# Designing a nanobody against a bacterial JAB domain-containing protein

The target, a JAB domain-containing protein from bacteria: MKDLFDYYEGEQERCGLIIDGAIFETPNVHPDPKEGFEIDAADVVRYIDQIEGIWHTHPGASSVLSGADKAYMEMWPDVSHFIVGLEGITEYKVENGVVLDANHIPR

The starting nanobody, numbered sequentially along its chain: QVQLVESGGGLVQPGGSLRLSCAASGSTFNILLMGWYRQAPGEQRESVASMTDDGDARYADSVKGRFTISRDNAKNTVALQMNSLKPEDTAVYYCHALQKVGRFTPEYWGQGTQVTVSS

Co-folded model of the target and the binder:
């Protein structure tokens, strides 16, 4: 997952999926993409059986999850979640409804 | 906020047929996808068939031509007509739904219904 660092560019959050071990970027369709991310529901439907992870970037900020990120992850308990920040990439997982730090990749 | 209840499972001989049904209740707006997964003992859960709210159907290769998915959006139901059943189709079948709630796409699962194909 170190290749997620390549997507840490610009002023807007970038986002996407992990499909078959590969990074797949999706358009950020959030109404305010500097402040949040939204994966197009059509892409979720298209790849639903292949999604292994969901990722997004925090431009100018750390890989620590926000309250909004936590709520999003709770709705997706069966996948890995990756946040790309200034200091590195943090992987989060959901276990028994609780979002946990699972791994960290320093820059 | 969405509950899924399956019915129609049972014991059937090879070559026979079963029809599974699943009803969604609760806050059932914007159900983007409904479908069926199955899991045999010691196996990973696998997708069997699904249908989008505009009627696009997908099938696992192992069931194409034998299974037919249908969906009634007004009643929020999905059904799986299973024909030419084989022992390999023996599994617990789970109803699945994907909903759009704002920017979130939560998934829901039924409790499962057993299908056993045996002579």
């Amino acid at each position: 997952m170190k290749d997620l660092f390549d997507y840490y560019e610009g002023e807007q959050e970038r986002c996407g999926l992990i499909i078959d071990g590969a990074i797949f970027e999706t358009p950020n369709v959030h109404p305010d993409p500097k402040e949040g991310f939204e994966i197009d529901a059509a892409d979720v439907v298209r790849y639903i059986d292949q999604i292994e992870g969901i990722w997004h970037t925090h431009p100018g900020a750390s890989s620590v999850l926000s309250g909004a990120d936590k709520a999003y992850m709770e709705m997706w308990p069966d996948v890995s979640h990756f946040i790309v920040g200034l200091e590195g990439i943090t992987e989060y997982k959901v276990e028994n409804g609780v979002v946990l730090d699972a791994n960290h990749i320093p820059r | 906020q969405v509950q899924l209840v399956e019915s129609g499972g049972g014991l059937v001989q090879p070559g026979g047929s079963l029809r599974l049904s699943c009803a969604a209740s609760g806050s059932t707006f914007n159900i983007l996808l409904m479908g069926w997964y199955r899991q045999a003992p010691g196996e990973q859960r696998e997708s069997v068939a699904s249908m989008t709210d505009d009627g696009d159907a997908r099938y696992a290769d192992s069931v194409k031509g034998r299974f037919t998915i249908s969906r009634d959006n007004a009643k929020n139901t999905v059904a799986l007509q299973m024909n030419s059943l084989k022992p390999e189709d023996t599994a617990v079948y789970y109803c699945h739904a994907l909903q759009k709630v704002g920017r979130f796409t939560p998934e829901y699962w039924g409790q499962g219904t057993q299908v056993t194909v045996s002579s």

All structures and outcomes here are computed predictions, and none comes from an experiment.

## The CDR3 loop

What does T105L do in the binder's CDR3, where threonine rests against the target's A41?

It is predicted to be beneficial, and the variant becomes the incumbent, the best design so far. Leucine keeps A41, reaches the target's V44 and W76, and hydrogen-bonds to W76 through its backbone. The binder's L33 also gains target I48, while its L98 loses target V45. A longer, nonpolar side chain probably fills this hydrophobic patch more fully.

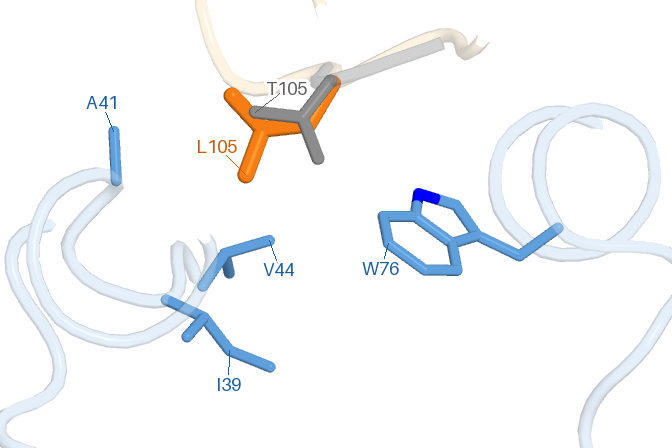
T105L beside target I39, A41, V44 and W76, with the old side chain gray, the new one orange and target residues blue. Throughout, dashed lines are the polar contacts of just the one model drawn; only those that persist from model to model count as bonds in the text.

How does R103N fare, given that the binder's arginine lies against target E38 and hydrogen-bonds to the backbone of target F37 and A68?

The variant is predicted to bind far worse and cannot be placed reliably on the target. Asparagine may be too short and polar to replace arginine's hydrocarbon stem.

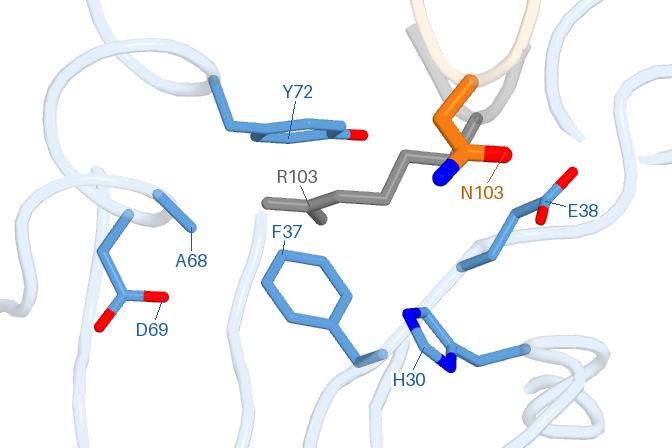
R103N with target H30, F37, E38, A68, D69 and Y72.

What follows from F104I, at the binder ring that meets Y72 and M75 on a target helix?

This trial is a large predicted loss, with no dependable binding pose. Isoleucine is hydrophobic too, so the likely problem is shape: it branches at the beta carbon, right beside the backbone.

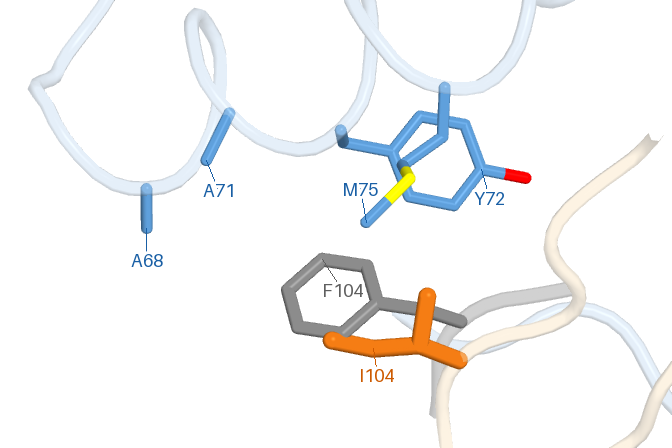
F104I with target A68, A71, Y72 and M75.

## Around the target's V45 and I48

The binder's L33, in CDR1, sits against target I48. What is the effect of L33F?

It ranks far lower, and the way the two proteins meet becomes uncertain. A rigid ring may not fit the space that leucine occupies.

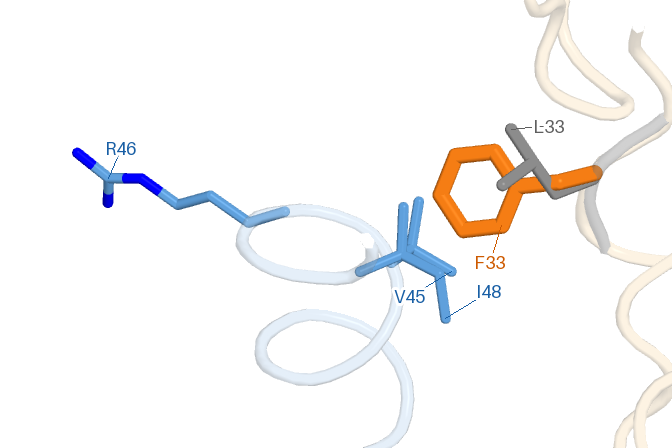
L33F, with the variant laid onto the earlier design's pose, near target V45, R46 and I48.

And what of L33I, which offers target I48 an isomer of the incumbent's leucine?

This substitution is predicted to be strongly deleterious. Isoleucine keeps I48 and adds target V45. Elsewhere the binder's S47 and R103 gain contact with target D49 and H30 respectively, while its K100 loses target A41. These contacts do not explain the loss, though both trials at 33 suggest that leucine's exact shape matters.

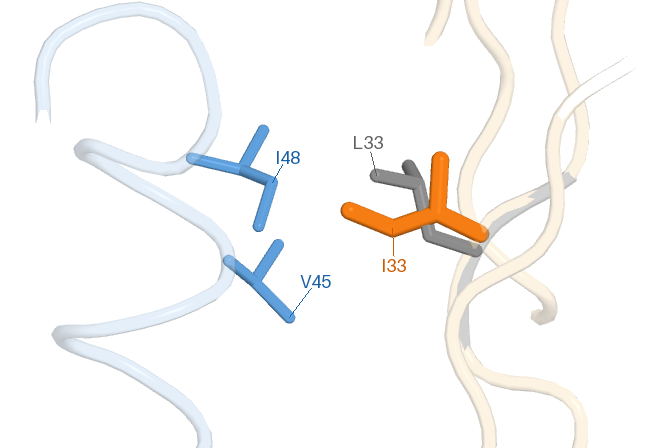
L33I with target V45 and I48.

In CDR3, the binder's L98 also touches target I48. What happens with L98W?

Predicted binding is much worse, and no trustworthy pose emerges. Tryptophan's double ring plausibly crowds a spot where nonpolar side chains already meet closely.

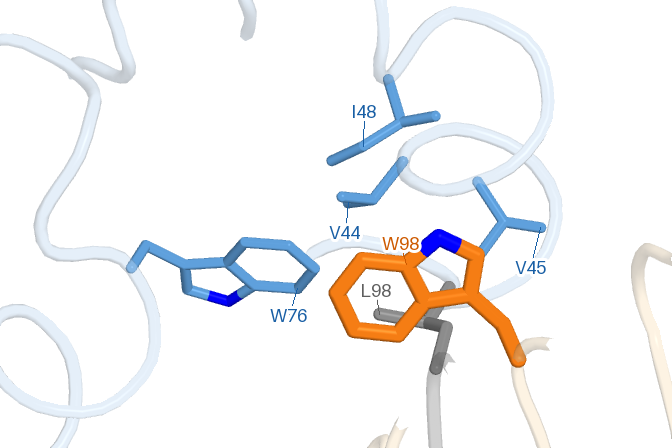
L98W with target V44, V45, I48 and W76.

## The tip of CDR3

What comes of F104N, which puts an amide in place of the binder ring lying on target Y72 and M75?

It is predicted to be very harmful. Asparagine only grazes Y72, and other contacts go too: binder R58 no longer leans on target R46, binder K100 leaves target A41, and binder L105 loses its hydrogen bond to target W76. A nonpolar residue at 104 seems to help seat the surrounding interface.

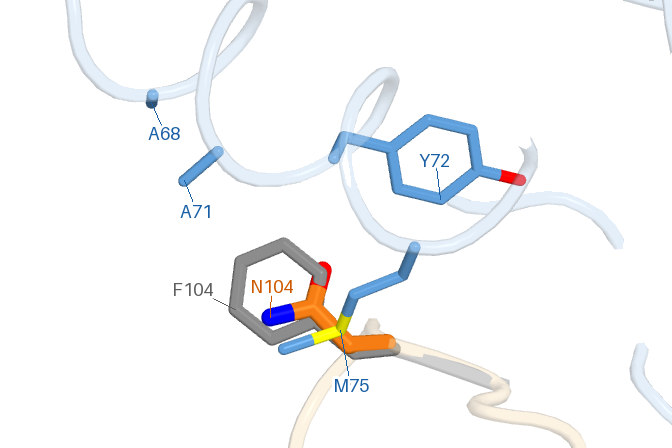
F104N with target A68, A71, Y72 and M75.

Does G102E matter, where the binder's glycine just brushes target E38?

The substitution is predicted to be neutral, and the incumbent stays. Glutamate makes no lasting contact with the target, so it probably faces solvent, where its charge counts for little.

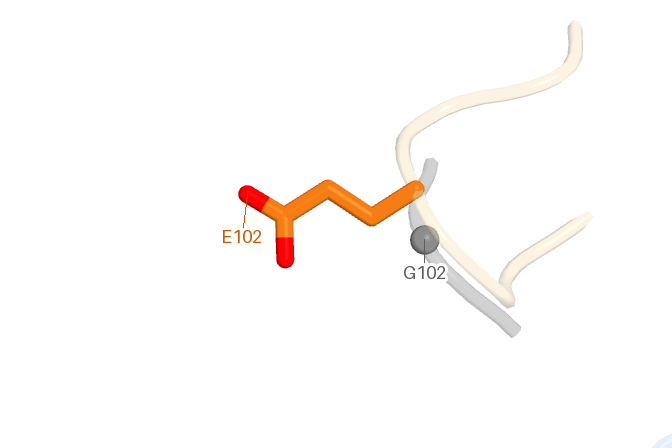
G102E, with no target residue close enough to be drawn.

## CDR1 and the helix carrying V45

How does the design respond to L32F, at a binder leucine that rests on target V45?

It ranks far below the incumbent, and its placement on the target is unreliable. As at binder positions 33 and 98, an aromatic ring may be too bulky for a leucine's place.

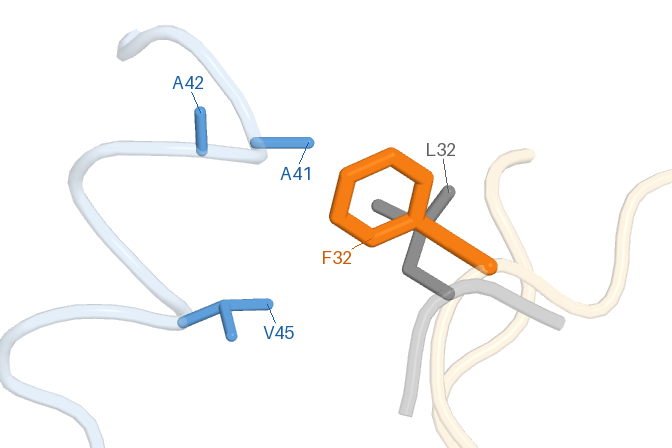
L32F with target A41, A42 and V45.

## CDR3 between the target's H30 and W76

The binder's E107 lies against target W76. What does E107Y bring?

It brings a predicted gain, and the variant takes over as incumbent. Tyrosine touches both W76 and I48 of the target, and the binder's L98 shifts from I48 to W76, among other small rearrangements. Broader coverage of these nonpolar residues may help, as may removing a negative charge that lay near target D78 in the starting design.

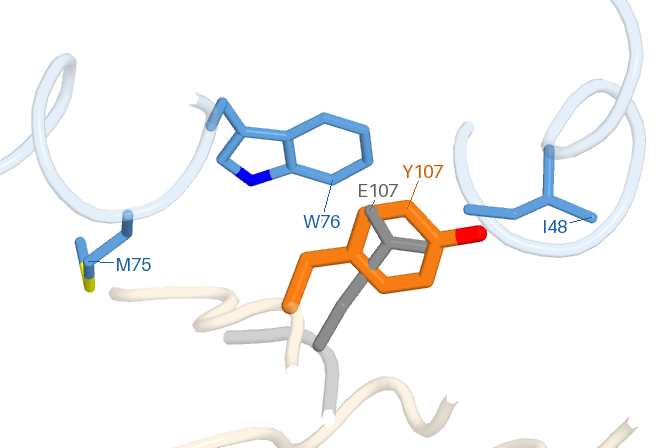
E107Y with target I48, M75 and W76.

What about L105I, where the binder's leucine contacts target A41 and V44 and hydrogen-bonds to W76 through its backbone?

The variant is predicted to bind far worse. Isoleucine keeps all three interactions, and although binder L33 loses target I48, binder L98 and K100 gain contacts, so the contacts offer no clear explanation. Beta branching, which the original threonine shares, may suit this position poorly.

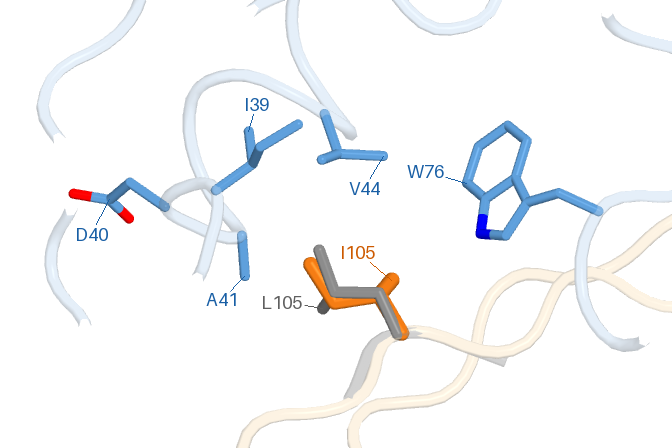
L105I with target I39, D40, A41, V44 and W76.

In the incumbent, the binder's R103 lies along target H30 and E38 and hydrogen-bonds to H30. Where does R103I rank?

It ranks higher and is carried forward. Isoleucine stays against both residues without the hydrogen bond. Taken with the asparagine trial, this suggests that nonpolar contact with this target loop matters more than positive charge or hydrogen bonding.

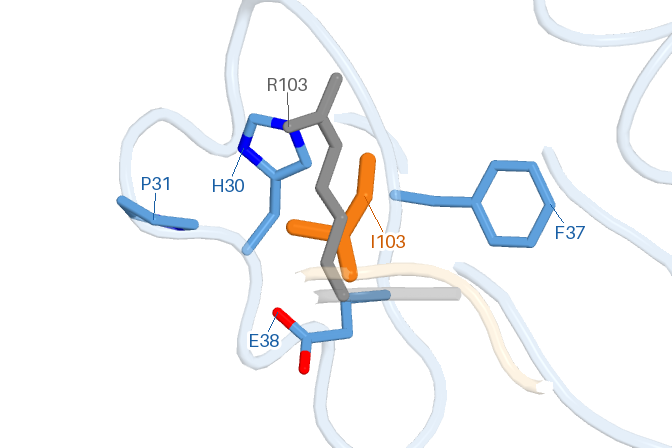
R103I with target H30, P31, F37 and E38.

What is the result of F104L, at the binder ring that spans target Y72 and M75?

It is predicted to be harmless but no improvement, so phenylalanine stays. Leucine holds M75 and gives up Y72. Aromaticity therefore seems dispensable: unlike asparagine or isoleucine, leucine shares with phenylalanine both a nonpolar character and an unbranched beta carbon.

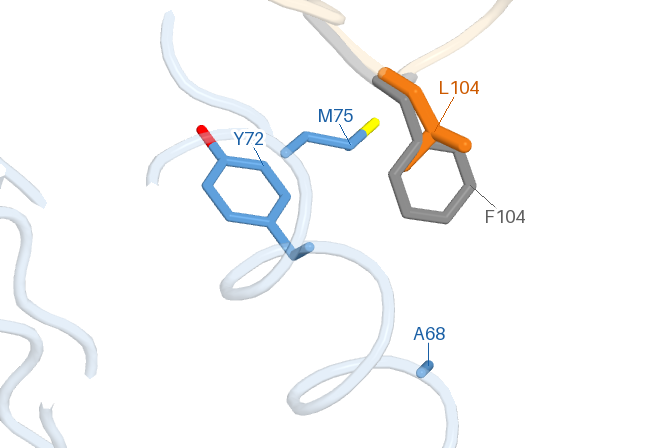
F104L with target A68, Y72 and M75.

How does L105M compare with the binder's leucine, which meets target A41 and V44 and makes the backbone hydrogen bond to W76?

Methionine is predicted to bind worse. It keeps those interactions and adds target I39, while binder K100 regains target A41, so extra contacts do not ensure a higher rank. Its flexible chain may fill the patch less snugly than leucine does.

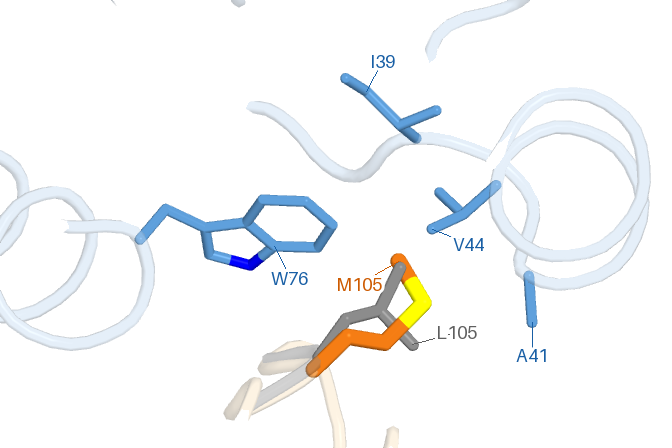
L105M with target I39, A41, V44 and W76.

What does I103D do to the binder position now resting against target H30 and E38?

The substitution is predicted to be deleterious. Aspartate touches both residues and restores a hydrogen bond to H30, but it gives up nonpolar surface and sets a negative charge beside E38, which probably outweighs that bond.

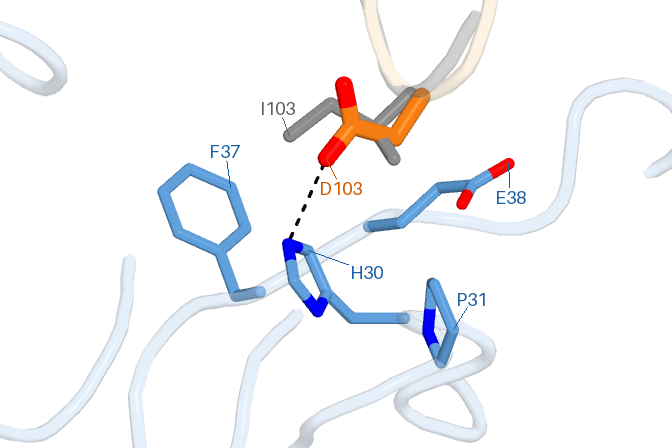
I103D with target H30, P31, F37 and E38.

The binder's Y107 covers target I48 and W76. How does Y107R turn out?

It is predicted to be helpful, and the variant becomes the incumbent. Arginine keeps both contacts, binder Y37 settles against target D49, and binder F104 reaches target A71. Meanwhile binder L98 loses target V44 and W76, and binder R45 loses a salt bridge to target D78. Arginine's long stem can cover nonpolar surface, and its charge may suit this acidic target, although it forms no salt bridge itself.

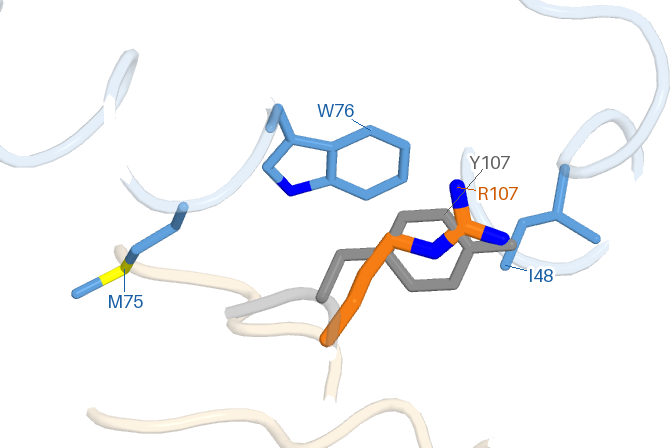
Y107R with target I48, M75 and W76.

## The design as a whole

The overall best design carries R103I, T105L and E107R, the last reached by way of tyrosine. It ranks far higher than the start, and its interface is predicted with confidence.

Its sequence: QVQLVESGGGLVQPGGSLRLSCAASGSTFNILLMGWYRQAPGEQRESVASMTDDGDARYADSVKGRFTISRDNAKNTVALQMNSLKPEDTAVYYCHALQKVGIFLPRYWGQGTQVTVSS

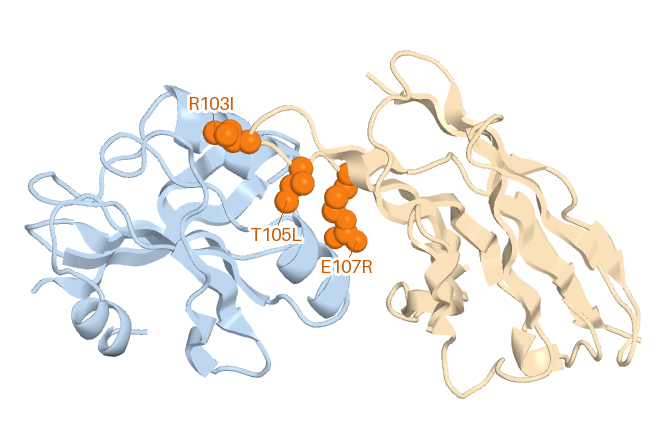
The whole final complex, with the target pale blue, the binder pale orange and the side chains that differ from the start as orange spheres.

## What this target wants from a binder

The predictions favor a nonpolar center built from leucines: binder L32 on target V45, binder L33 and L98 on target I48, and binder L105 on target A41 and V44, with its backbone bonded to W76. Around these, they favor isoleucine at 103 against the target's H30 and E38, phenylalanine or leucine at 104 against its M75, and arginine, ahead of tyrosine and glutamate, at 107 against its I48 and W76.

Polar contacts, which no trial alters directly, complete the modelled interface. The binder's Y37 and S47 hydrogen-bond to target D49, its R58 to the backbone of target V45 and R46, and its K100 forms a salt bridge with target E38.

The predictions disfavor aromatic rings at binder positions 32, 33 and 98, isoleucine at 33, 104 and 105, methionine at 105, and short polar side chains at 103 and 104. Across the nonpolar center, side-chain shape appears to count for more than size or added contacts.